# A nanobody on a helical face of a YdhR family protein

The surface at stake is mostly helical. Greasy side chains, chiefly leucine, valine and alanine, form its middle, while arginines and a glutamate bring charge to its edges. A short loop beside the helices adds an asparagine, a proline and a histidine. The target is a YdhR family protein from Actinomycetota, and the sequence shown may be one domain of it. The binder is a nanobody, a single antibody domain that reaches its target mainly through three loops, CDR1, CDR2 and CDR3.

Structures and outcomes here are all computed; nothing was measured in a laboratory.

Target: MHAIMITFDLVDMSPERYARVSAELAPSFAAVPGLLTKLWLSDVDHTRRGGLYLFTDAPSADSFLASALARSVAQNPHFGDLNVQRFAVDETATALTQPGITVVPAPVTT

Starting design, the first baseline: QVQLVESGGGLVQAGGSLRLSCAASGSISSFDFIGWYRQAPGKQRELVAAILLDSPPAYADSVKGRFTLSRDNAKNTVYLQMNSLKPEDTAVYYCNVNYGGSYWGQGTQVTVSS

Structure prediction before any mutation:
Amino acid sequence: MHAIMITFDLVDMSPERYARVSAELAPSFAAVPGLLTKLWLSDVDHTRRGGLYLFTDAPSADSFLASALARSVAQNPHFGDLNVQRFAVDETATALTQPGITVVPAPVTT
Amino acid sequence: QVQLVESGGGLVQAGGSLRLSCAASGSISSFDFIGWYRQAPGKQRELVAAILLDSPPAYADSVKGRFTLSRDNAKNTVYLQMNSLKPEDTAVYYCNVNYGGSYWGQGTQVTVSS
């Protein structure tokens, strides 16, 4: 699994308009190939917004970043100070903290 | 409700050009998202060109430099100008808009022969 975090400030856009636009666009993000989930992030005390994207693999994450959808976000005048971070997921450790994961290859000892 | 009607598809030789049109029943200046998708047989649907809010048009790498998304607000019509067409561009093309919901056209076939 591969994770991407995209964060930005709202510029010339109300939090209310952003929330409405986000709800309208959620199906478009749900249709992104290889996207397992997107956590929509909000800093309620500031104008910072974003998403944490979980992809099945690194190629799917790369394809998303090259997509028209991701570029329309990156080039948007309403999204200032845009930051993109990429992470490989430590799947072994992550499995130990996810409810519903039934198999752990080996217990931690010490 | 928004109704969308695509037109302008057809058969064209490789290296040729087509212009797709998407006529909307409502004002296109009020849409939050305008996109052109394509789907070839046995493949996943791909977003090839989009406008999100006030963004410049954005393009997938596979079509960047060859396709141009534009709109005519007076005619409530969105266009996709497709130049330097390749056999790999063969697909059904769909217009999509978001405005209080997601709306899709019926699709128009584009076939590029070698």

Residues are numbered sequentially along each chain. In the starting model, CDR2 does most of the work. Binder Leu52 lies against target Leu25, Ser72 and Val73, and Leu53 against Met13, Val21 and His78. CDR1 and CDR3 meet the target around Glu24 and Leu25, and framework Asp61 forms a salt bridge with target Arg71. Each candidate below changes the baseline of the moment, and a change is kept only if the candidate ranks higher.

## 1. Ala50→Asp + Gly101→Arg

Q: What happens when two small residues both become charged? Ala50, in CDR2, has no steady contact with the target, and Gly101, in CDR3, only grazes target Glu24.

A: The candidate ranks far lower, so the baseline stands. The model no longer settles on a dependable pose, and no new contacts can be read. Placing two charges at a closely fitted edge may be costly, but the pair does not show which change matters more.

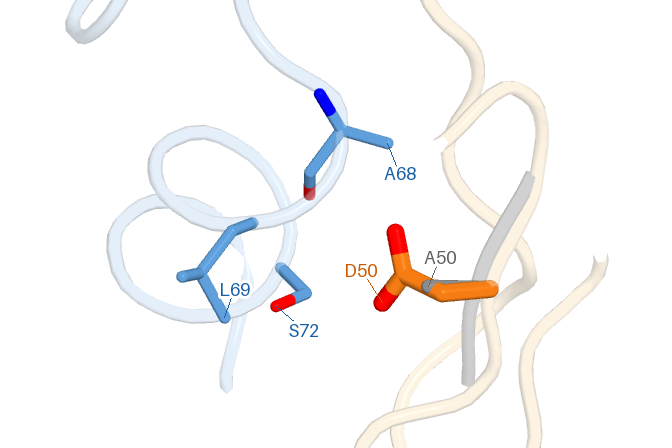
Ala50→Asp laid onto the earlier design's pose, with the old side chain gray, the new one orange and target Ala68, Leu69 and Ser72 blue. Throughout, dashed lines are the polar contacts of just the one model drawn; the text follows the consensus of the predictions, so the two can differ.

## 2. Ala58→Pro

Q: Can CDR2 take a proline at position 58? Ala58 sits against target Ala68, Arg71 and Ser72, next to Tyr59, whose backbone hydrogen-bonds to Arg71.

A: Computed binding goes down sharply, and the baseline is unchanged. The binder has no reliable placement left. A likely reason is that proline's ring restricts the backbone, which may not suit this stretch of the loop.

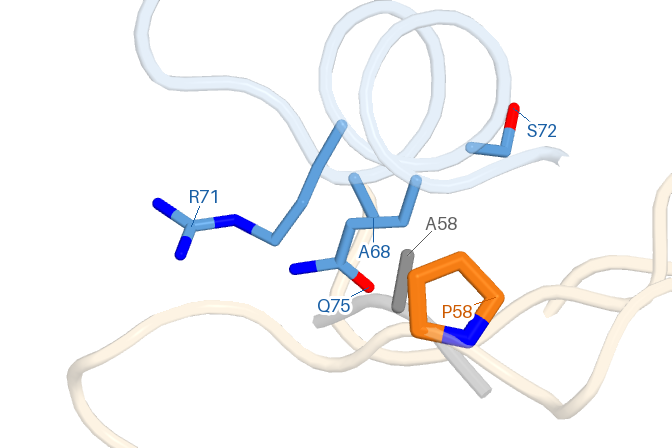
Ala58→Pro, with target Ala68, Arg71, Ser72 and Gln75.

## 3. Ser55→Lys

Q: How does a long, positively charged side chain fare at position 55? Ser55, in CDR2, is a small residue resting on target Asn76.

A: This candidate scores far below the baseline, which keeps its serine. The interface is not predicted with any confidence, so the contact with Asn76 cannot be followed. Lysine is much larger than serine, and lack of room beside the target's loop is a plausible cause.

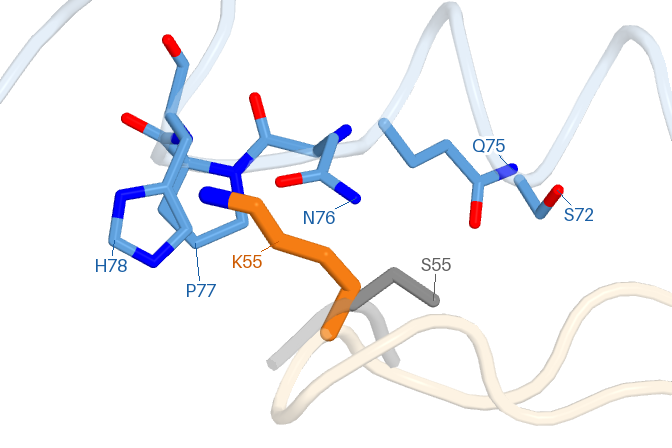
Ser55→Lys laid onto the earlier design's pose, with target Ser72, Gln75, Asn76, Pro77 and His78.

## 4. Asp32→Arg + Asn98→Lys

Q: Target Glu24 is negative, so do two positive residues nearby help? Asp32, in CDR1, touches Val21 and holds a like charge close to Glu24. Asn98, in CDR3, lies against Glu24, and its side chain hydrogen-bonds to that residue's backbone.

A: Computed binding falls a long way, and neither change is carried forward. The model offers no trustworthy pose, hence no sign of the salt bridges that simple charge matching might suggest. The contacts do not explain why, and the two changes cannot be separated.

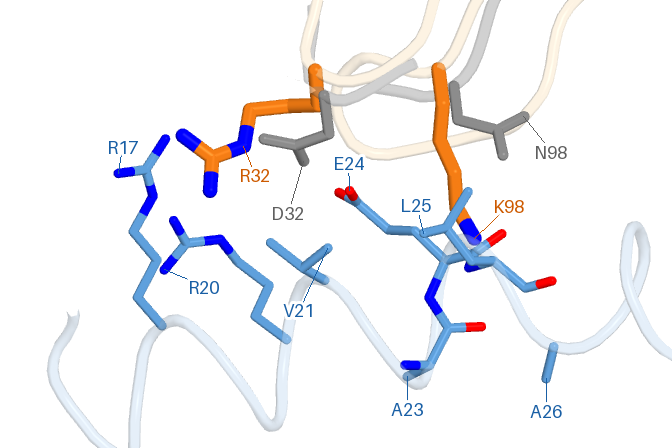
Asp32→Arg and Asn98→Lys laid onto the earlier design's pose, with target Arg17, Arg20, Val21, Ala23, Glu24, Leu25 and Ala26.

## 5. Leu52→Ile + Pro57→Leu

Q: Does reshaping greasy residues in CDR2 matter if they stay greasy? Leu52 packs against target Leu25, Ser72 and Val73, and its backbone hydrogen-bonds to Asn76. Pro57 brushes Gln75.

A: The candidate ranks far below the baseline, which remains in place. Its pose is too uncertain to yield contacts. Polarity hardly changes, so the shape of the side chains or of the loop may be at fault, though the pair leaves open which residue is responsible.

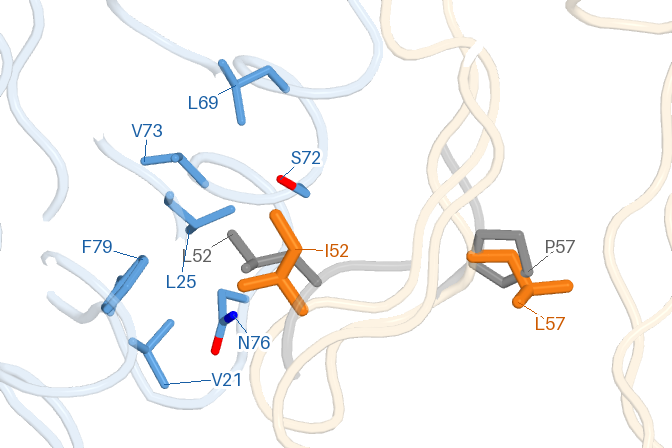
Leu52→Ile and Pro57→Leu, with target Val21, Leu25, Leu69, Ser72, Val73, Asn76 and Phe79.

## 6. Gly100→Asn

Q: What does a side chain add where there was none? Gly100, in CDR3, meets target Glu24 through a backbone hydrogen bond.

A: The candidate ranks level with the baseline, so the glycine is retained. Asn100 makes the same backbone hydrogen bond to Glu24. Since that contact does not depend on the side chain, the even result is understandable.

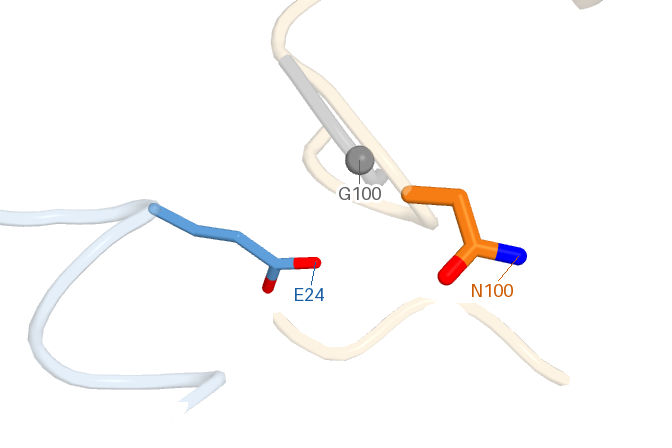
Gly100→Asn, with target Glu24.

## 7. Asp32→Arg + Asn98→His

Q: Does histidine at position 98 make a better partner for Arg32? In the baseline, Asp32 touches target Val21 near Glu24, while Asn98 packs on Glu24 and hydrogen-bonds to its backbone.

A: The score lands far below the baseline, and both original residues stay. Once more the modelled complex lacks a confident arrangement. Arg32 is shared with the earlier lysine pair, which makes it a suspect, but it has not been tried alone and the contacts cannot settle the matter.

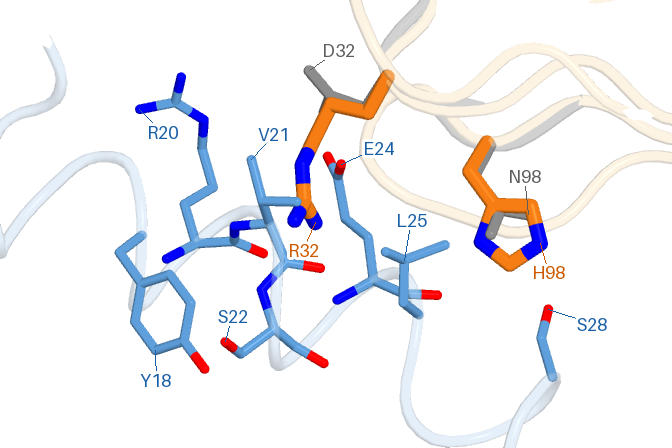
Asp32→Arg and Asn98→His laid onto the earlier design's pose, with target Tyr18, Arg20, Val21, Ser22, Glu24, Leu25 and Ser28.

## 8. Asp54→Gln + Ser55→Gly

Q: What if the tip of CDR2 loses both a charge and a small side chain? Asp54 packs against target His78 and hydrogen-bonds to it, and Ser55 rests on Asn76.

A: This candidate ranks higher and becomes the new baseline, carrying Gln54 and Gly55. Gln54 has no steady contact, Gly55 only skims Asn76 and Pro77, and Leu52 loses its contact with Leu25. In exchange, the backbones of Pro56 and Pro57 both hydrogen-bond to target Gln75. Glycine's flexibility may help the loop settle this way, but the two changes share the credit.

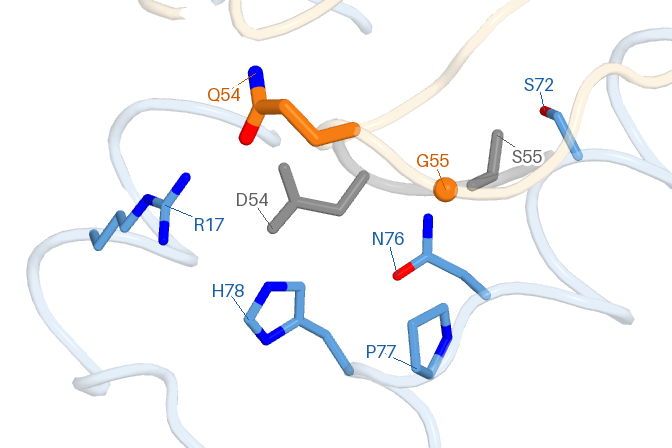
Asp54→Gln and Ser55→Gly, with target Arg17, Ser72, Asn76, Pro77 and His78.

## 9. Leu52→Arg

Q: Can the middle of CDR2 carry a positive charge? In the present baseline, Leu52 packs on target Ser72 and Val73, and its backbone hydrogen-bonds to Asn76.

A: Computed binding goes down heavily, leaving the baseline as it was. No dependable pose emerges. Moving a charged side chain out of water and against a largely greasy patch is expected to be costly, which fits this result.

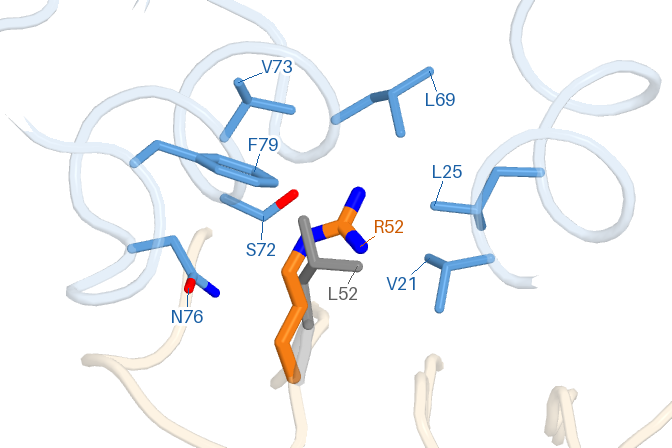
Leu52→Arg laid onto the earlier design's pose, with target Val21, Leu25, Leu69, Ser72, Val73, Asn76 and Phe79.

## 10. Leu53→Arg + Tyr59→Pro

Q: What follows from changing both a greasy contact and a backbone contact in CDR2? Leu53 packs on target Met13, Val21 and His78, and Tyr59 hydrogen-bonds to Arg71 through its backbone.

A: The candidate scores far below the baseline, so Leu53 and Tyr59 remain. The model cannot place the binder with confidence. A charge among greasy neighbours and a stiff proline could each do harm, and this pair cannot tell them apart.

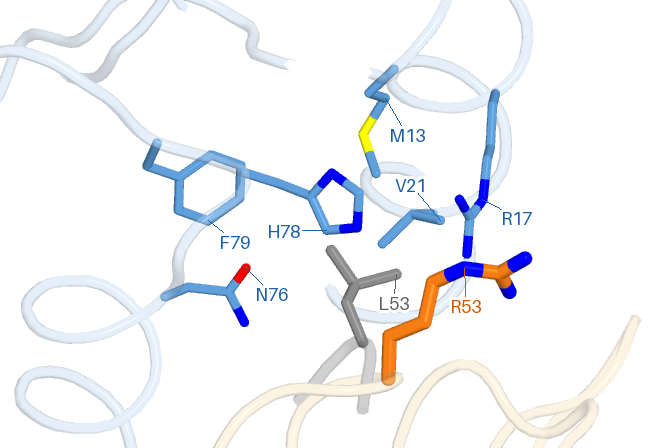
Leu53→Arg laid onto the earlier design's pose, with target Met13, Arg17, Val21, Asn76, His78 and Phe79.

## 11. Leu52→Lys

Q: Is lysine, slimmer at its tip than arginine, easier to fit at position 52? The leucine it replaces lies on target Ser72 and Val73 and has a backbone hydrogen bond to Asn76.

A: It ranks far lower, and the baseline keeps Leu52. The pose is again unreliable. The probable reason is the one suggested for arginine: a charge fits poorly against this greasy patch.

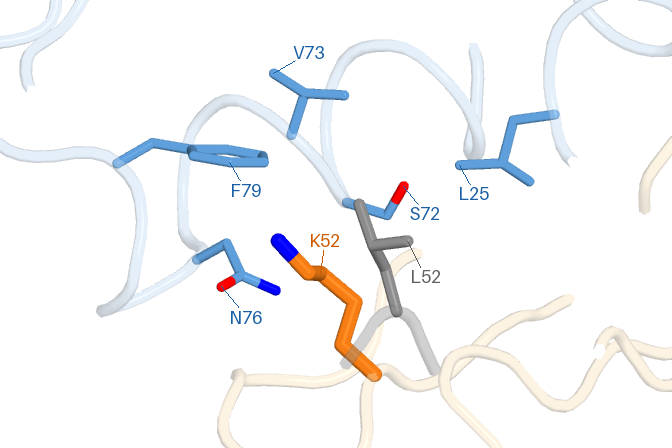
Leu52→Lys laid onto the earlier design's pose, with target Leu25, Ser72, Val73, Asn76 and Phe79.

## 12. Leu53→Ile + Gly55→Arg

Q: How do a subtle change and a drastic one fare together? Leu53 packs on target Met13, Val21 and His78, while Gly55 merely skims Asn76 and Pro77.

A: Computed binding drops far below the baseline, which carries on unaltered. No interface can be read with confidence. Arginine's bulk at position 55 is a reasonable suspect, but Ile53 may contribute too.

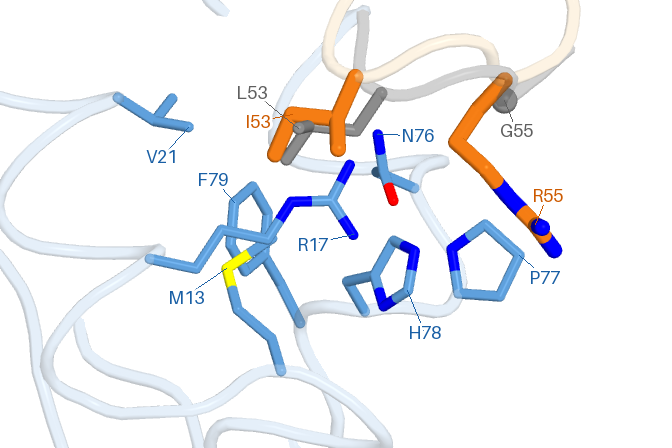
Leu53→Ile and Gly55→Arg, with target Met13, Arg17, Val21, Asn76, Pro77, His78 and Phe79.

## 13. Gly55→Leu

Q: Does position 55 accept a larger side chain if it has no charge? Gly55 lies at the tip of CDR2, just touching target Asn76 and Pro77.

A: The candidate ranks far below the baseline, and Gly55 stays. The predicted complex loses its definite pose. Leucine is uncharged, so charge cannot be the cause here; size, or the loss of glycine's flexibility, is the likelier one.

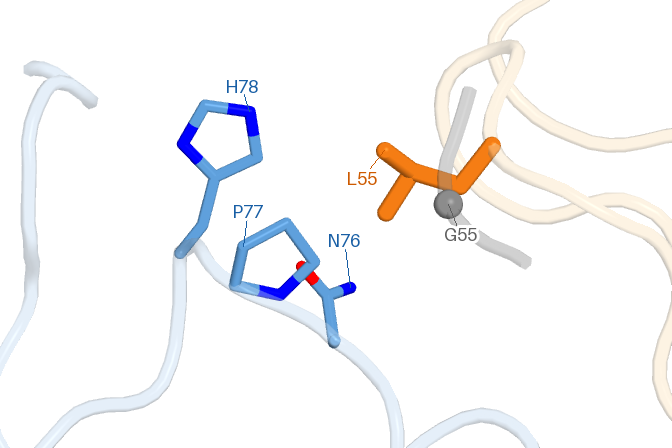
Gly55→Leu, with target Asn76, Pro77 and His78.

## 14. Asn98→Leu

Q: What does a greasy side chain do at position 98 in CDR3? In the current baseline, Asn98 packs against target Glu24.

A: Here the candidate scores above the baseline and replaces it, so Leu98 is carried forward. Leu98 touches Leu25 as well as Glu24, and Leu52 regains its own contact with Leu25. Greasy contact with Leu25 probably accounts for the gain, and as a single change, this one earns the credit alone.

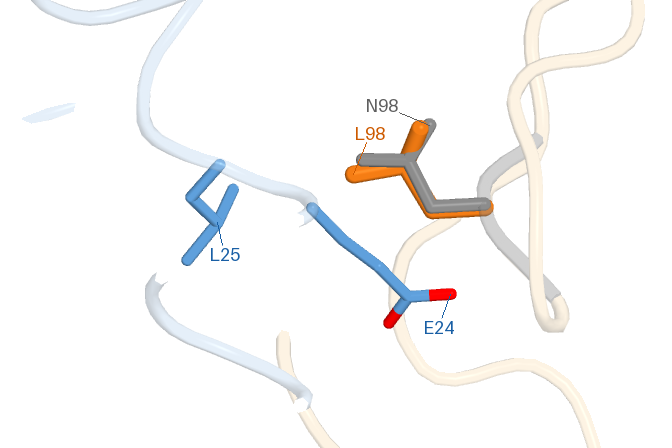
Asn98→Leu, with target Glu24 and Leu25.

## 15. Leu52→Tyr

Q: Can a larger aromatic ring do Leu52's job? The leucine packs on target Leu25, Ser72 and Val73, with a backbone hydrogen bond to Asn76.

A: The candidate ranks lower, and the baseline keeps its leucine. Tyr52 preserves all those contacts and adds Phe79. Asp32 gains a salt bridge with Arg17, and Asp61 gains contacts with Ala66. However, Leu53 lets go of His78, and Tyr59 loses its backbone hydrogen bond to Arg71. The larger ring may disturb its neighbours enough to outweigh the gains.

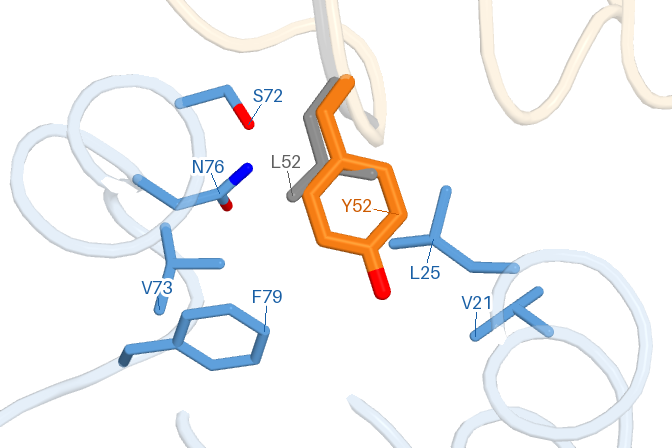
Leu52→Tyr, with target Val21, Leu25, Ser72, Val73, Asn76 and Phe79.

## 16. Leu52→Phe + Tyr59→Trp

Q: What if the aromatic ring has no hydroxyl, and position 59 grows as well? Leu52 has the contacts just described, and Tyr59 bonds to target Arg71 through its backbone.

A: Computed binding goes down, so neither change is kept. Phe52 holds the old contacts and adds Val21 and Phe79, and Trp59 retains the backbone bond. Phe33, in CDR1, loses its contact with Leu25. Bulk may again be displacing a neighbour, though the pair does not assign the blame.

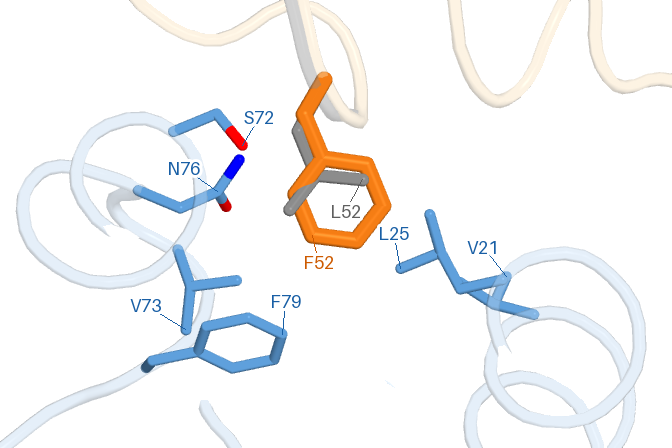
Leu52→Phe, with target Val21, Leu25, Ser72, Val73, Asn76 and Phe79.

## 17. Asp32→Trp

Q: Would a large aromatic residue serve better than an aspartate facing target Glu24? Asp32 touches Val21 and sits near that like charge.

A: The candidate falls far below the baseline, which retains Asp32. Trp32 packs on both Val21 and Glu24, Gln44 gains Pro33, and Asp61 gains Ala66, while Leu53 loses His78. That one loss hardly seems enough to explain so large a drop, so the cause stays open.

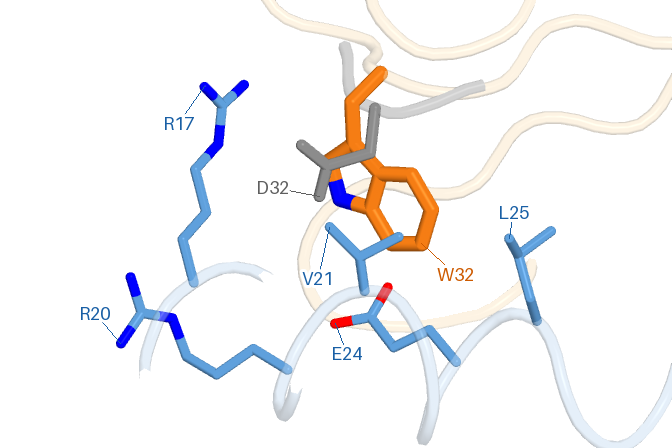
Asp32→Trp, with target Arg17, Arg20, Val21, Glu24 and Leu25.

## 18. Leu52→Tyr + Tyr59→Val

Q: Does a smaller residue at position 59 make room for Tyr52? In the baseline, Leu52 packs on target Leu25, Ser72 and Val73 and bonds to Asn76 through its backbone, as Tyr59 does to Arg71.

A: The pair ranks lower, and the baseline holds. Tyr52 keeps its predecessor's contacts and adds Phe79, Tyr37 hydrogen-bonds to Ser28, and Asp61 gains Ala66. Val59 only grazes Ala68 and Arg71, without the backbone bond, and Leu53 loses His78. Those losses may outweigh the gains.

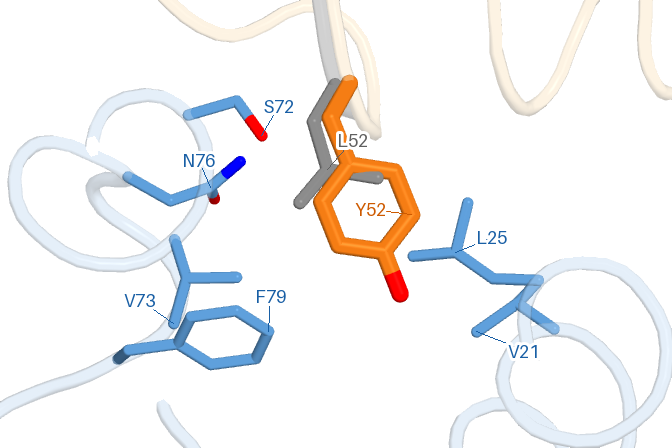
Leu52→Tyr, from the pair with Tyr59→Val, with target Val21, Leu25, Ser72, Val73, Asn76 and Phe79.

## The final design

The best design overall is the baseline that emerged from candidate 14. It differs from the start by Asp54→Gln, Ser55→Gly and Asn98→Leu, and it ranks far higher than the start, with a confident predicted interface.

Final design: QVQLVESGGGLVQAGGSLRLSCAASGSISSFDFIGWYRQAPGKQRELVAAILLQGPPAYADSVKGRFTLSRDNAKNTVYLQMNSLKPEDTAVYYCNVLYGGSYWGQGTQVTVSS

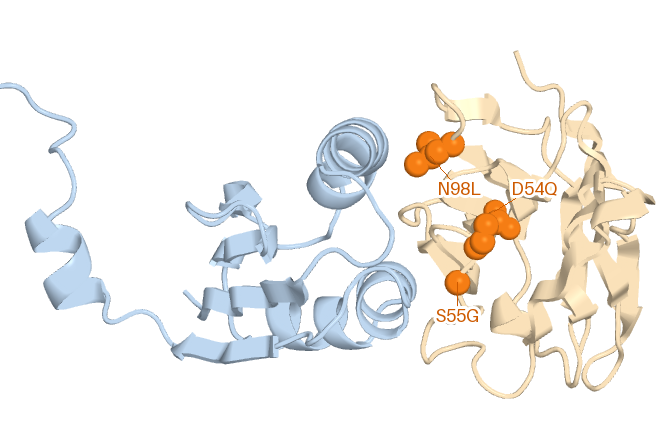
The whole final complex, target pale blue and binder pale orange, with the side chains that differ from the start as orange spheres.

## What this target wants from a binder

Q: Which positions carry the interface, and what does each need?

A: The predictions favor leucine at position 52, against target Leu25, Ser72 and Val73. Arginine and lysine there rank far lower, and tyrosine ranks lower despite added contacts. Isoleucine and phenylalanine also fail to help, but only in pairs. Leu53 looks worth keeping beside Met13, Val21 and His78, though its replacements were likewise tried only in company.

At position 98, leucine is favored for its reach to Leu25. At position 55, small is best: lysine and leucine each rank far lower alone, while glycine belongs to a successful pair with Gln54. Position 100 seems tolerant, since its contact with Glu24 runs through the backbone.

Q: What is best avoided?

A: The predictions speak against charge at position 52, bulk at position 55 and proline at position 58. They also favor leaving Asp32 alone, even beside Glu24: tryptophan ranks far lower, as do both pairs containing arginine. Tyr59 is best kept too, with more doubt, because it was never changed alone. The wider lesson is that extra contacts do not guarantee a higher rank; a new side chain must also leave its neighbours' contacts intact.